The target was antibiotic biosynthesis monooxygenase from Geodermatophilaceae.

Target sequence: MFVVTRFRPPDRAALLADGAVLLDALRARPGFLGGEFGTAADDDGLCALLTTWEGVGAYRRALSAAEVKIAGAPVWVHAVDEPGVYLDS

Starting antibody Fv, with each chain numbered sequentially: VH: EVQLVQSGAEVKKPGASVKVSCKASGYSYTNSFVHWVRQAPGQGLEWIGGIIIMLDLPFYRRKFQGRVTMTADTSTSTVYMELSSLRSEDTAVYYCARTFRRGDTLETYWGQGTLVTVSS VL: DVQVTQSPSSLSASVGDRVTITCRSSQSLLYSNGNNFFSWYLHKPGKAPQLLIYEGSNRASGVPDRFSGSGSGTDFTLTISSLQPEDFATYYCQQLYNFIATFGQGTKVEIK

Predicted starting complex, target first:
Amino acid sequence: MFVVTRFRPPDRAALLADGAVLLDALRARPGFLGGEFGTAADDDGLCALLTTWEGVGAYRRALSAAEVKIAGAPVWVHAVDEPGVYLDS
Amino acid sequence: EVQLVQSGAEVKKPGASVKVSCKASGYSYTNSFVHWVRQAPGQGLEWIGGIIIMLDLPFYRRKFQGRVTMTADTSTSTVYMELSSLRSEDTAVYYCARTFRRGDTLETYWGQGTLVTVSS
Amino acid sequence: DVQVTQSPSSLSASVGDRVTITCRSSQSLLYSNGNNFFSWYLHKPGKAPQLLIYEGSNRASGVPDRFSGSGSGTDFTLTISSLQPEDFATYYCQQLYNFIATFGQGTKVEIK
């Protein structure tokens, strides 16, 4: 399963820096399989975080970790309101 | 359209606690920041705190630190604000508001308000 | 917490008038990219508040273009270019610096 979250931050450079810190915190969580943080090629106001996990439970437990909450607050506050969790077909 | 529905009016005695709920209808997404704002009779708007729903992570104004608890239940799209050690000056209408990005714009939706009356 | 102070606390005006409300923050609300952690709200008795302007100068969805926000850093202005009957309300500025918000004390705009 994978998670895609898109962001429209007021400050792209700050979001990219904060996103890198968040991704490092997520890498330390059990069940993390991989992730990327990037910017849209033709929309300089749009960023995305893609992560893959062993399961929804691992993802939910990662969100509960103090390190993830601290690193994630300045990132996820800028999230676009849309579905982000994608399960196996 | 998003609707925010708050729990009904409450009457409390000084020293009690109150817990107000705010439920989003018409959608299941968790990517938003929810604000709690109150207005006492004859007074302006006062921000109490907010919560990042996805993280169940609250932020409180210093004035309310130690008396307020905000939580989120993402399975029901509901947030809660509990205010303890109530005083007569806590009599107010309490509002929840959701702020989120939709495309290029910032959207804010408000609950209908919950009257909390604190009287001896 | 960051404080914001509005001026004036009230004003009387007629339909068609230009109305200006100012707000000052106790510290800069400016991002490194030129945007501001600053909003304007409208509030009428018996109704929920309504977002008018966000990030200093951006009009919220559905807000008429007679409303404009200007300023940066510590000093912000809301302008209503031609006051309409539905614009008689109380207006609030709000900062949202570092996840903690505060409102100004409000400006009541009354019919003359």

Every structure and binding outcome described here was computed rather than measured.

The first variant carried heavy M54F + heavy G103T. In the starting design, which served as the reference, heavy M54 lay against target L63 and W76, and the backbone of heavy G103 hydrogen-bonded to target R8. The pair was predicted to weaken binding greatly. No reliable pose emerged, so crowding by the rigid ring and strain from replacing glycine remained only possibilities.

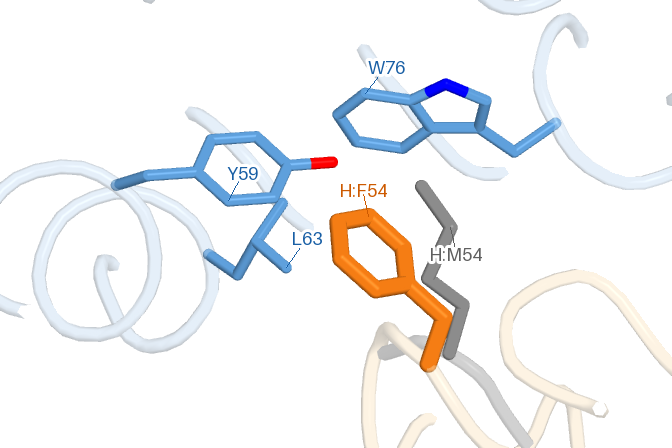
Heavy M54F laid onto the reference pose, with the old side chain gray, the new one orange, and target Y59, L63 and W76 blue. The close-ups each come from a single predicted structure, whose polar contacts are dashed; the discussion ignores those that don't recur across predictions.

Heavy Y29K replaced a ring that rested on target D81, E82 and P83. Predicted affinity decreased sharply, and the complex could not be modelled with confidence. A positive charge near two acidic residues apparently did not substitute for aromatic packing.

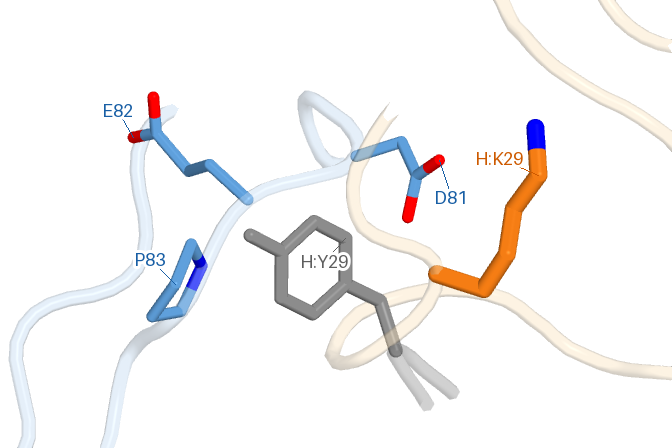
Heavy Y29K beside target D81, E82 and P83.

Heavy F59T altered a residue that only grazed target A73. The mutation was predicted to be strongly deleterious and left the pose uncertain. So marginal a contact did not explain the loss, although the ring may have supported neighboring binder residues.

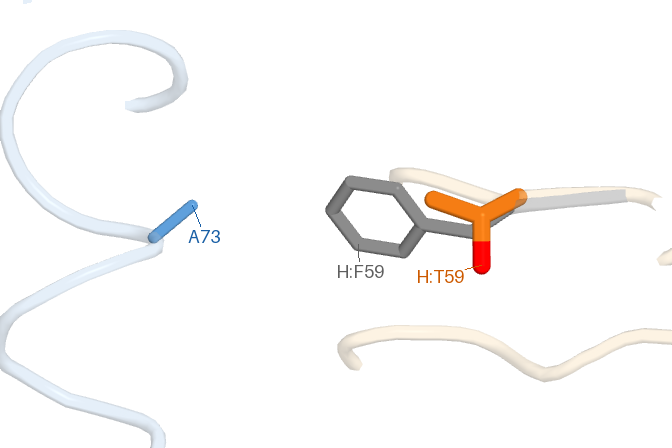
Heavy F59T laid onto the reference pose near target A73.

Heavy R101G + light N33R changed two loops. Heavy R101 had packed against target R8 and hydrogen-bonded to its backbone, while light N33 had bonded to the backbone of target P10 and touched D11. This variant was expected to be a weaker binder. The glycine scarcely reached target R8 and the new arginine found no steady partner, so either loss could have been responsible.

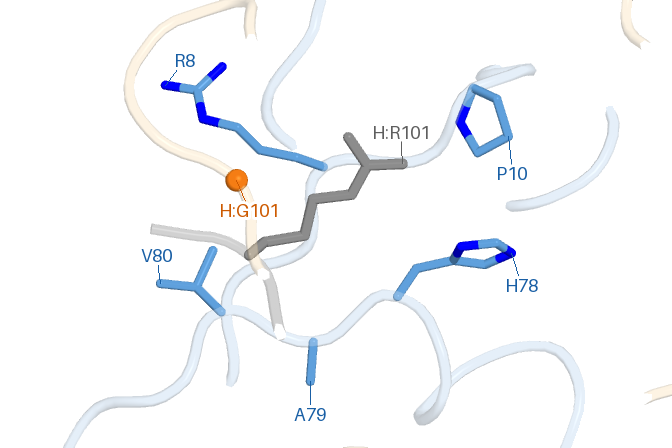
Heavy R101G with target R8, P10 and H78 to V80.

Light E55R reversed a charge in faint contact with target P10. It was predicted to weaken binding severely. No dependable pose was obtained, and the original contact offered little explanation.

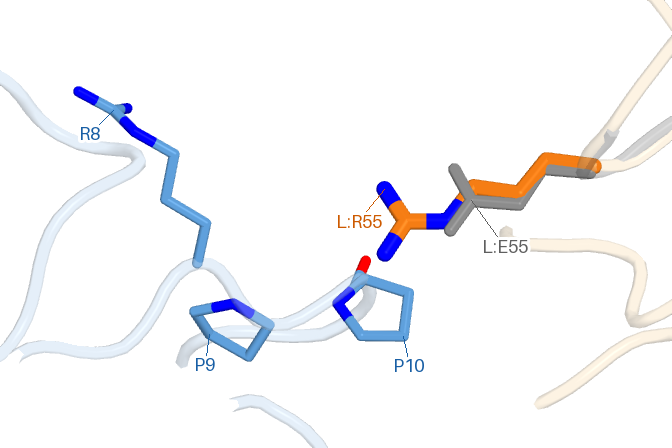
Light E55R laid onto the reference pose near target R8, P9 and P10.

Heavy N31Y + light N33S replaced two asparagines. The heavy one had touched target A79 and hydrogen-bonded to the backbone of V80 and E82; the light one had engaged target P10 and D11. Predicted affinity increased greatly, and the variant became the reference. The tyrosine spread across target T5, W76, A79 and D81, whereas the serine merely brushed target D18. Heavy D104 gained packing against target R8, and the light G34 backbone bonded to target H78, although heavy Y29 lost target P83 and heavy G103 lost its bond to target R8. Broad aromatic packing plausibly contributed, but neither mutation was tried alone.

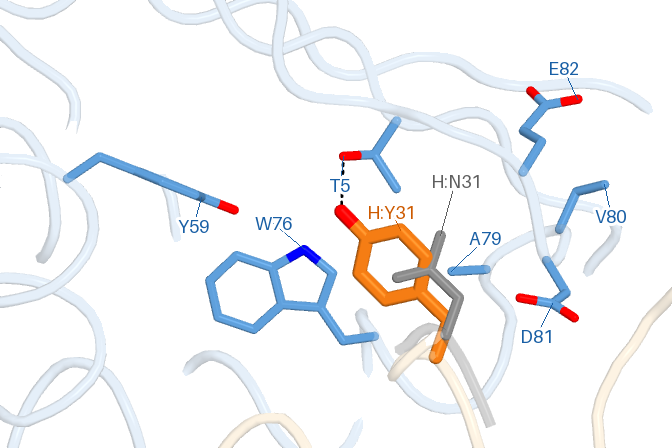
Heavy N31Y among target T5, W76 and A79 to E82.

In heavy I52L + light G56I, the old isoleucine had contacted target A73 and V77, and the glycine had no stable target contact. The combination was predicted to be beneficial, and both mutations were carried forward. Heavy L52 kept only target A73, light I56 remained unengaged, and the heavy T30 backbone gained a hydrogen bond to target D81. Any benefit was therefore probably indirect, perhaps through loop positioning.

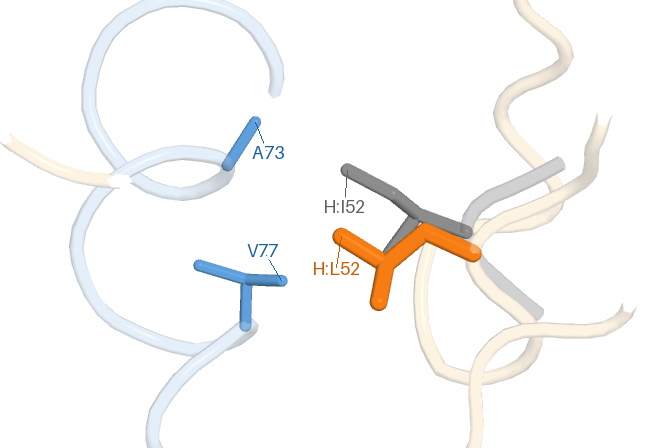
Heavy I52L beside target A73 and V77.

Light N35Q lengthened an amide side chain that skimmed target V77 and H78. The result was expected to be a much weaker binder. It could not be placed reliably on the target, leaving open whether the extra methylene crowded the interface or disturbed its own loop.

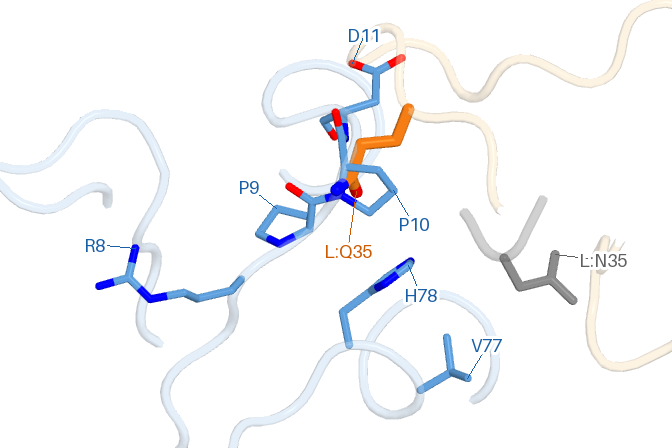
Light N35Q laid onto the reference pose near target R8 to D11, V77 and H78.

Heavy L55G + heavy L57I changed two CDR-H2 leucines facing a helical part of the target. Both had touched target K69; heavy L55 also made a backbone hydrogen bond to it and covered target L63, A73 and W76. Predicted affinity decreased steeply. The pose shifted, with the glycine barely reaching target R60 and L63 and the isoleucine settling against L63 and K69. Removal of a hydrophobic anchor was a likely cause, though the two effects were not separated.

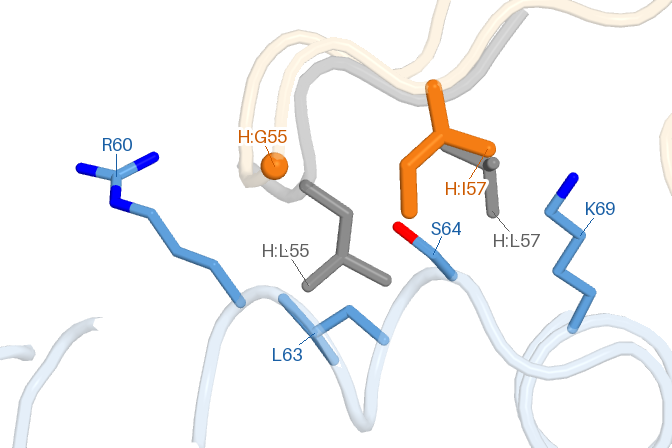
Heavy L55G + heavy L57I near target R60, L63, S64 and K69, with the old binder laid onto the new pose.

Heavy Y31W + light E55Y introduced two larger side chains. In the reference, heavy Y31 contacted target T5, A79, V80 and D81, and light E55 lay against target P10. The pair was predicted to be highly deleterious. The tryptophan touched target T5, W76 and A79 and kept a backbone bond to D81, but no longer packed against V80 or D81. Light Y55 stayed on target P10, heavy Y29 gained target E82 and P83, and heavy M54 lost target W76. Extra bulk at either site may have upset the fit.

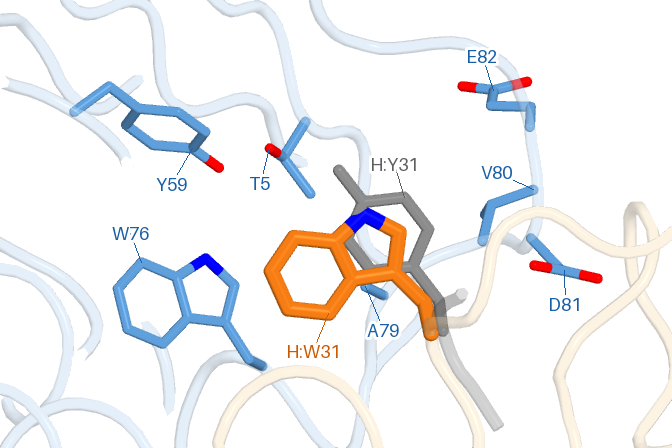
Heavy Y31W among target T5, W76 and A79 to E82.

Heavy M54I exchanged the flexible side chain on target L63 and W76 for a branched one. It was predicted to strengthen binding and joined the reference. Isoleucine kept both contacts, while heavy Y31 gained target W76 and heavy L55 gained target G72. A compact, less mobile hydrophobic group probably helped its neighbors settle against this helical surface.

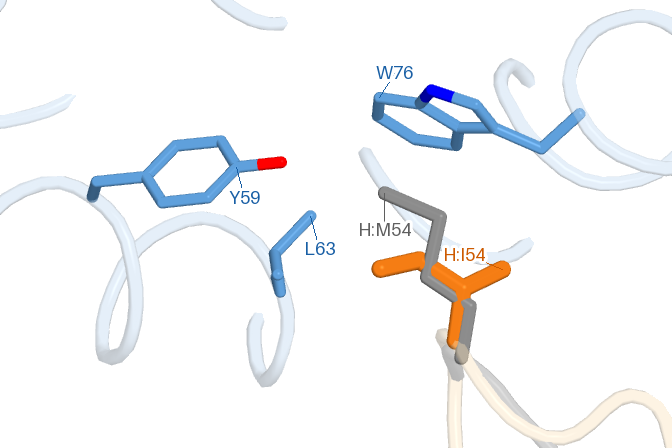
Heavy M54I beside target Y59, L63 and W76.

Heavy L57F + light N98G replaced a leucine lying along target K69 and an asparagine without a steady target partner. A large decrease in predicted affinity followed. Neither new residue held a target contact, and light F37 lost its packing against target P10. The flat ring may have suited the lysine's aliphatic stem poorly, or glycine may have loosened CDR-L3.

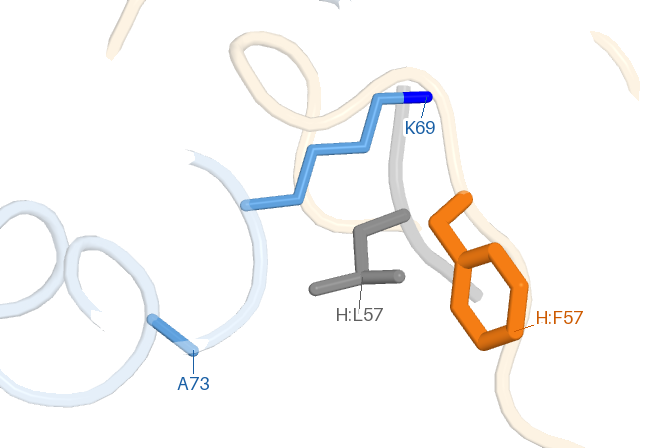
Heavy L57F near target K69 and A73.

Heavy Y29L + light I100T involved a tyrosine that now only brushed target D81 and an isoleucine with no persistent target contact. This variant was expected to be a far weaker binder. Neither replacement engaged the target, heavy T30 and Y31 lost their backbone bonds to target D81, and heavy Y31 lost target W76. One or both original residues probably helped to shape the binding loops.

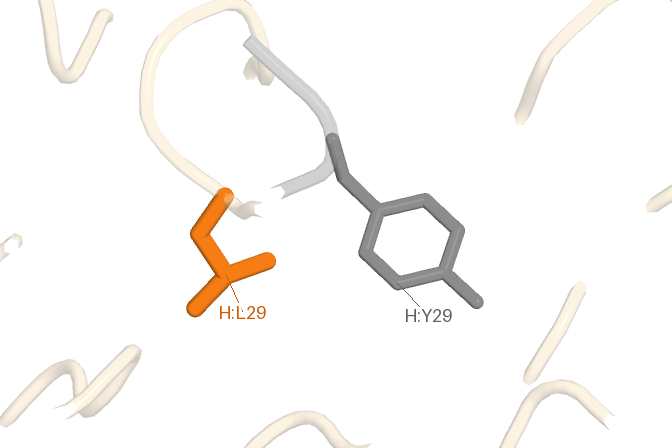
Heavy Y29L, with the old binder laid onto the new pose and no target residue close enough to draw.

Heavy Y31L + light E55D shortened two side chains. The tyrosine had spanned target T5, W76, A79, V80 and D81, while the glutamate just reached target P10. The mutations were predicted to weaken binding. Leucine retained target A79 to D81 but lost T5 and W76, and aspartate remained marginal. Heavy Y29 and G103 gained contacts as heavy T30 and light F37 lost others. Leucine's shorter reach offered one explanation, without excluding an effect of aspartate.

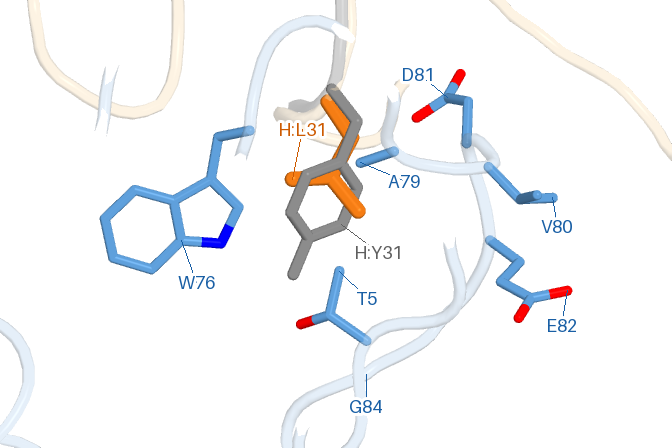
Heavy Y31L among target T5, W76, A79 to E82 and G84.

Heavy L52S + heavy L55V altered one leucine on target A73 and another covering target K69, G72, A73 and W76. The combination was predicted to be strongly deleterious. Serine made no lasting contact, valine kept only target K69 and A73, and the backbone bonds from heavy T30 and Y31 to target D81 disappeared. Reduced hydrophobic coverage seemed to loosen the adjacent loop as well.

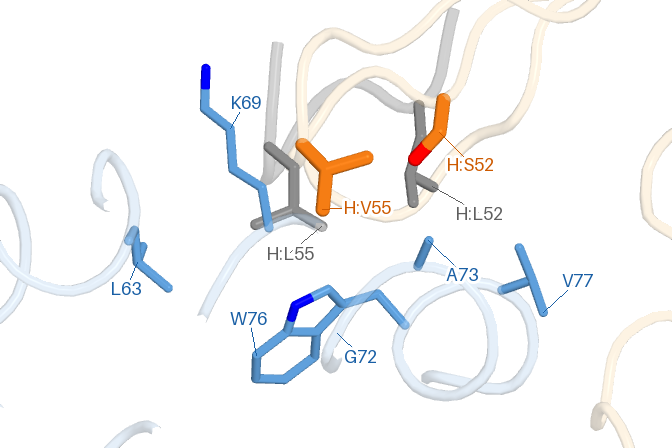
Heavy L52S + heavy L55V with target L63, K69, G72, A73, W76 and V77.

Heavy L55V alone trimmed the same leucine on target K69, G72, A73 and W76. Predicted affinity decreased greatly. Valine preserved the backbone bond to target K69 and packing against K69 and W76, but lost G72 and A73; a new hydrogen bond from heavy Y31 to target T5 did not compensate. The position appeared to need leucine's reach and shape as well as its hydrophobicity.

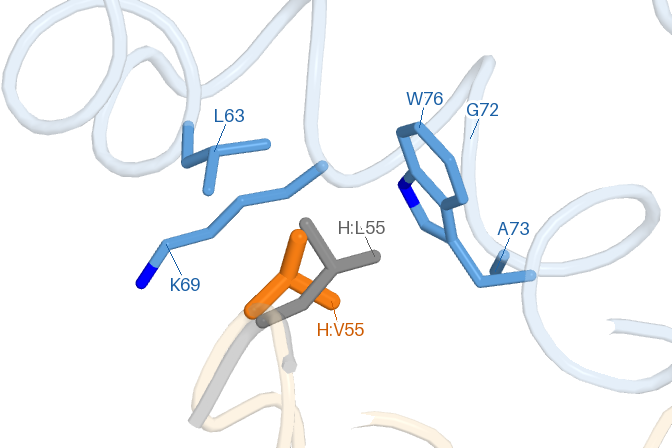
Heavy L55V beside target L63, K69, G72, A73 and W76.

The best design combined heavy N31Y + I52L + M54I with light N33S + G56I. Its interface was modelled with confidence, and it was expected to be a much stronger binder than the starting design.

Final sequence: VH: EVQLVQSGAEVKKPGASVKVSCKASGYSYTYSFVHWVRQAPGQGLEWIGGILIILDLPFYRRKFQGRVTMTADTSTSTVYMELSSLRSEDTAVYYCARTFRRGDTLETYWGQGTLVTVSS VL: DVQVTQSPSSLSASVGDRVTITCRSSQSLLYSSGNNFFSWYLHKPGKAPQLLIYEISNRASGVPDRFSGSGSGTDFTLTISSLQPEDFATYYCQQLYNFIATFGQGTKVEIK

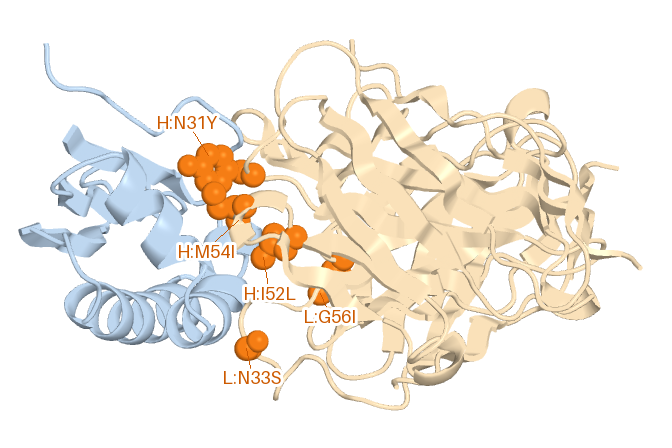
The final complex, with the target pale blue, the binder pale orange and side chains differing from the start shown as orange spheres.

Overall, the predictions favored aliphatic side chains against the target's helical surface: heavy L52 on A73, heavy I54 on L63 and W76, heavy L55 across K69, G72, A73 and W76, and heavy L57 along K69. Tyrosine was the preferred residue at heavy 31, bridging target T5, W76 and the A79 to D81 loop, although every comparison there included a second mutation. Polar contacts completed the site, with backbone bonds from heavy T30, Y31 and R101 to target D81, another from light G34 to target H78, and a salt bridge from heavy D104 to target R8, which heavy R101 also held. Phenylalanines added packing: heavy F100 on target D81, light F37 on target P10 and H78, and light F99 on target A73 and V77.

The predictions disfavored shortening heavy L55 and, in paired mutations, placing phenylalanine at heavy 54 or 57 or removing the heavy R101 side chain. They also favored retaining heavy Y29, heavy F59, light N35 and light E55, where sparse contact with the target did not imply tolerance of substitution.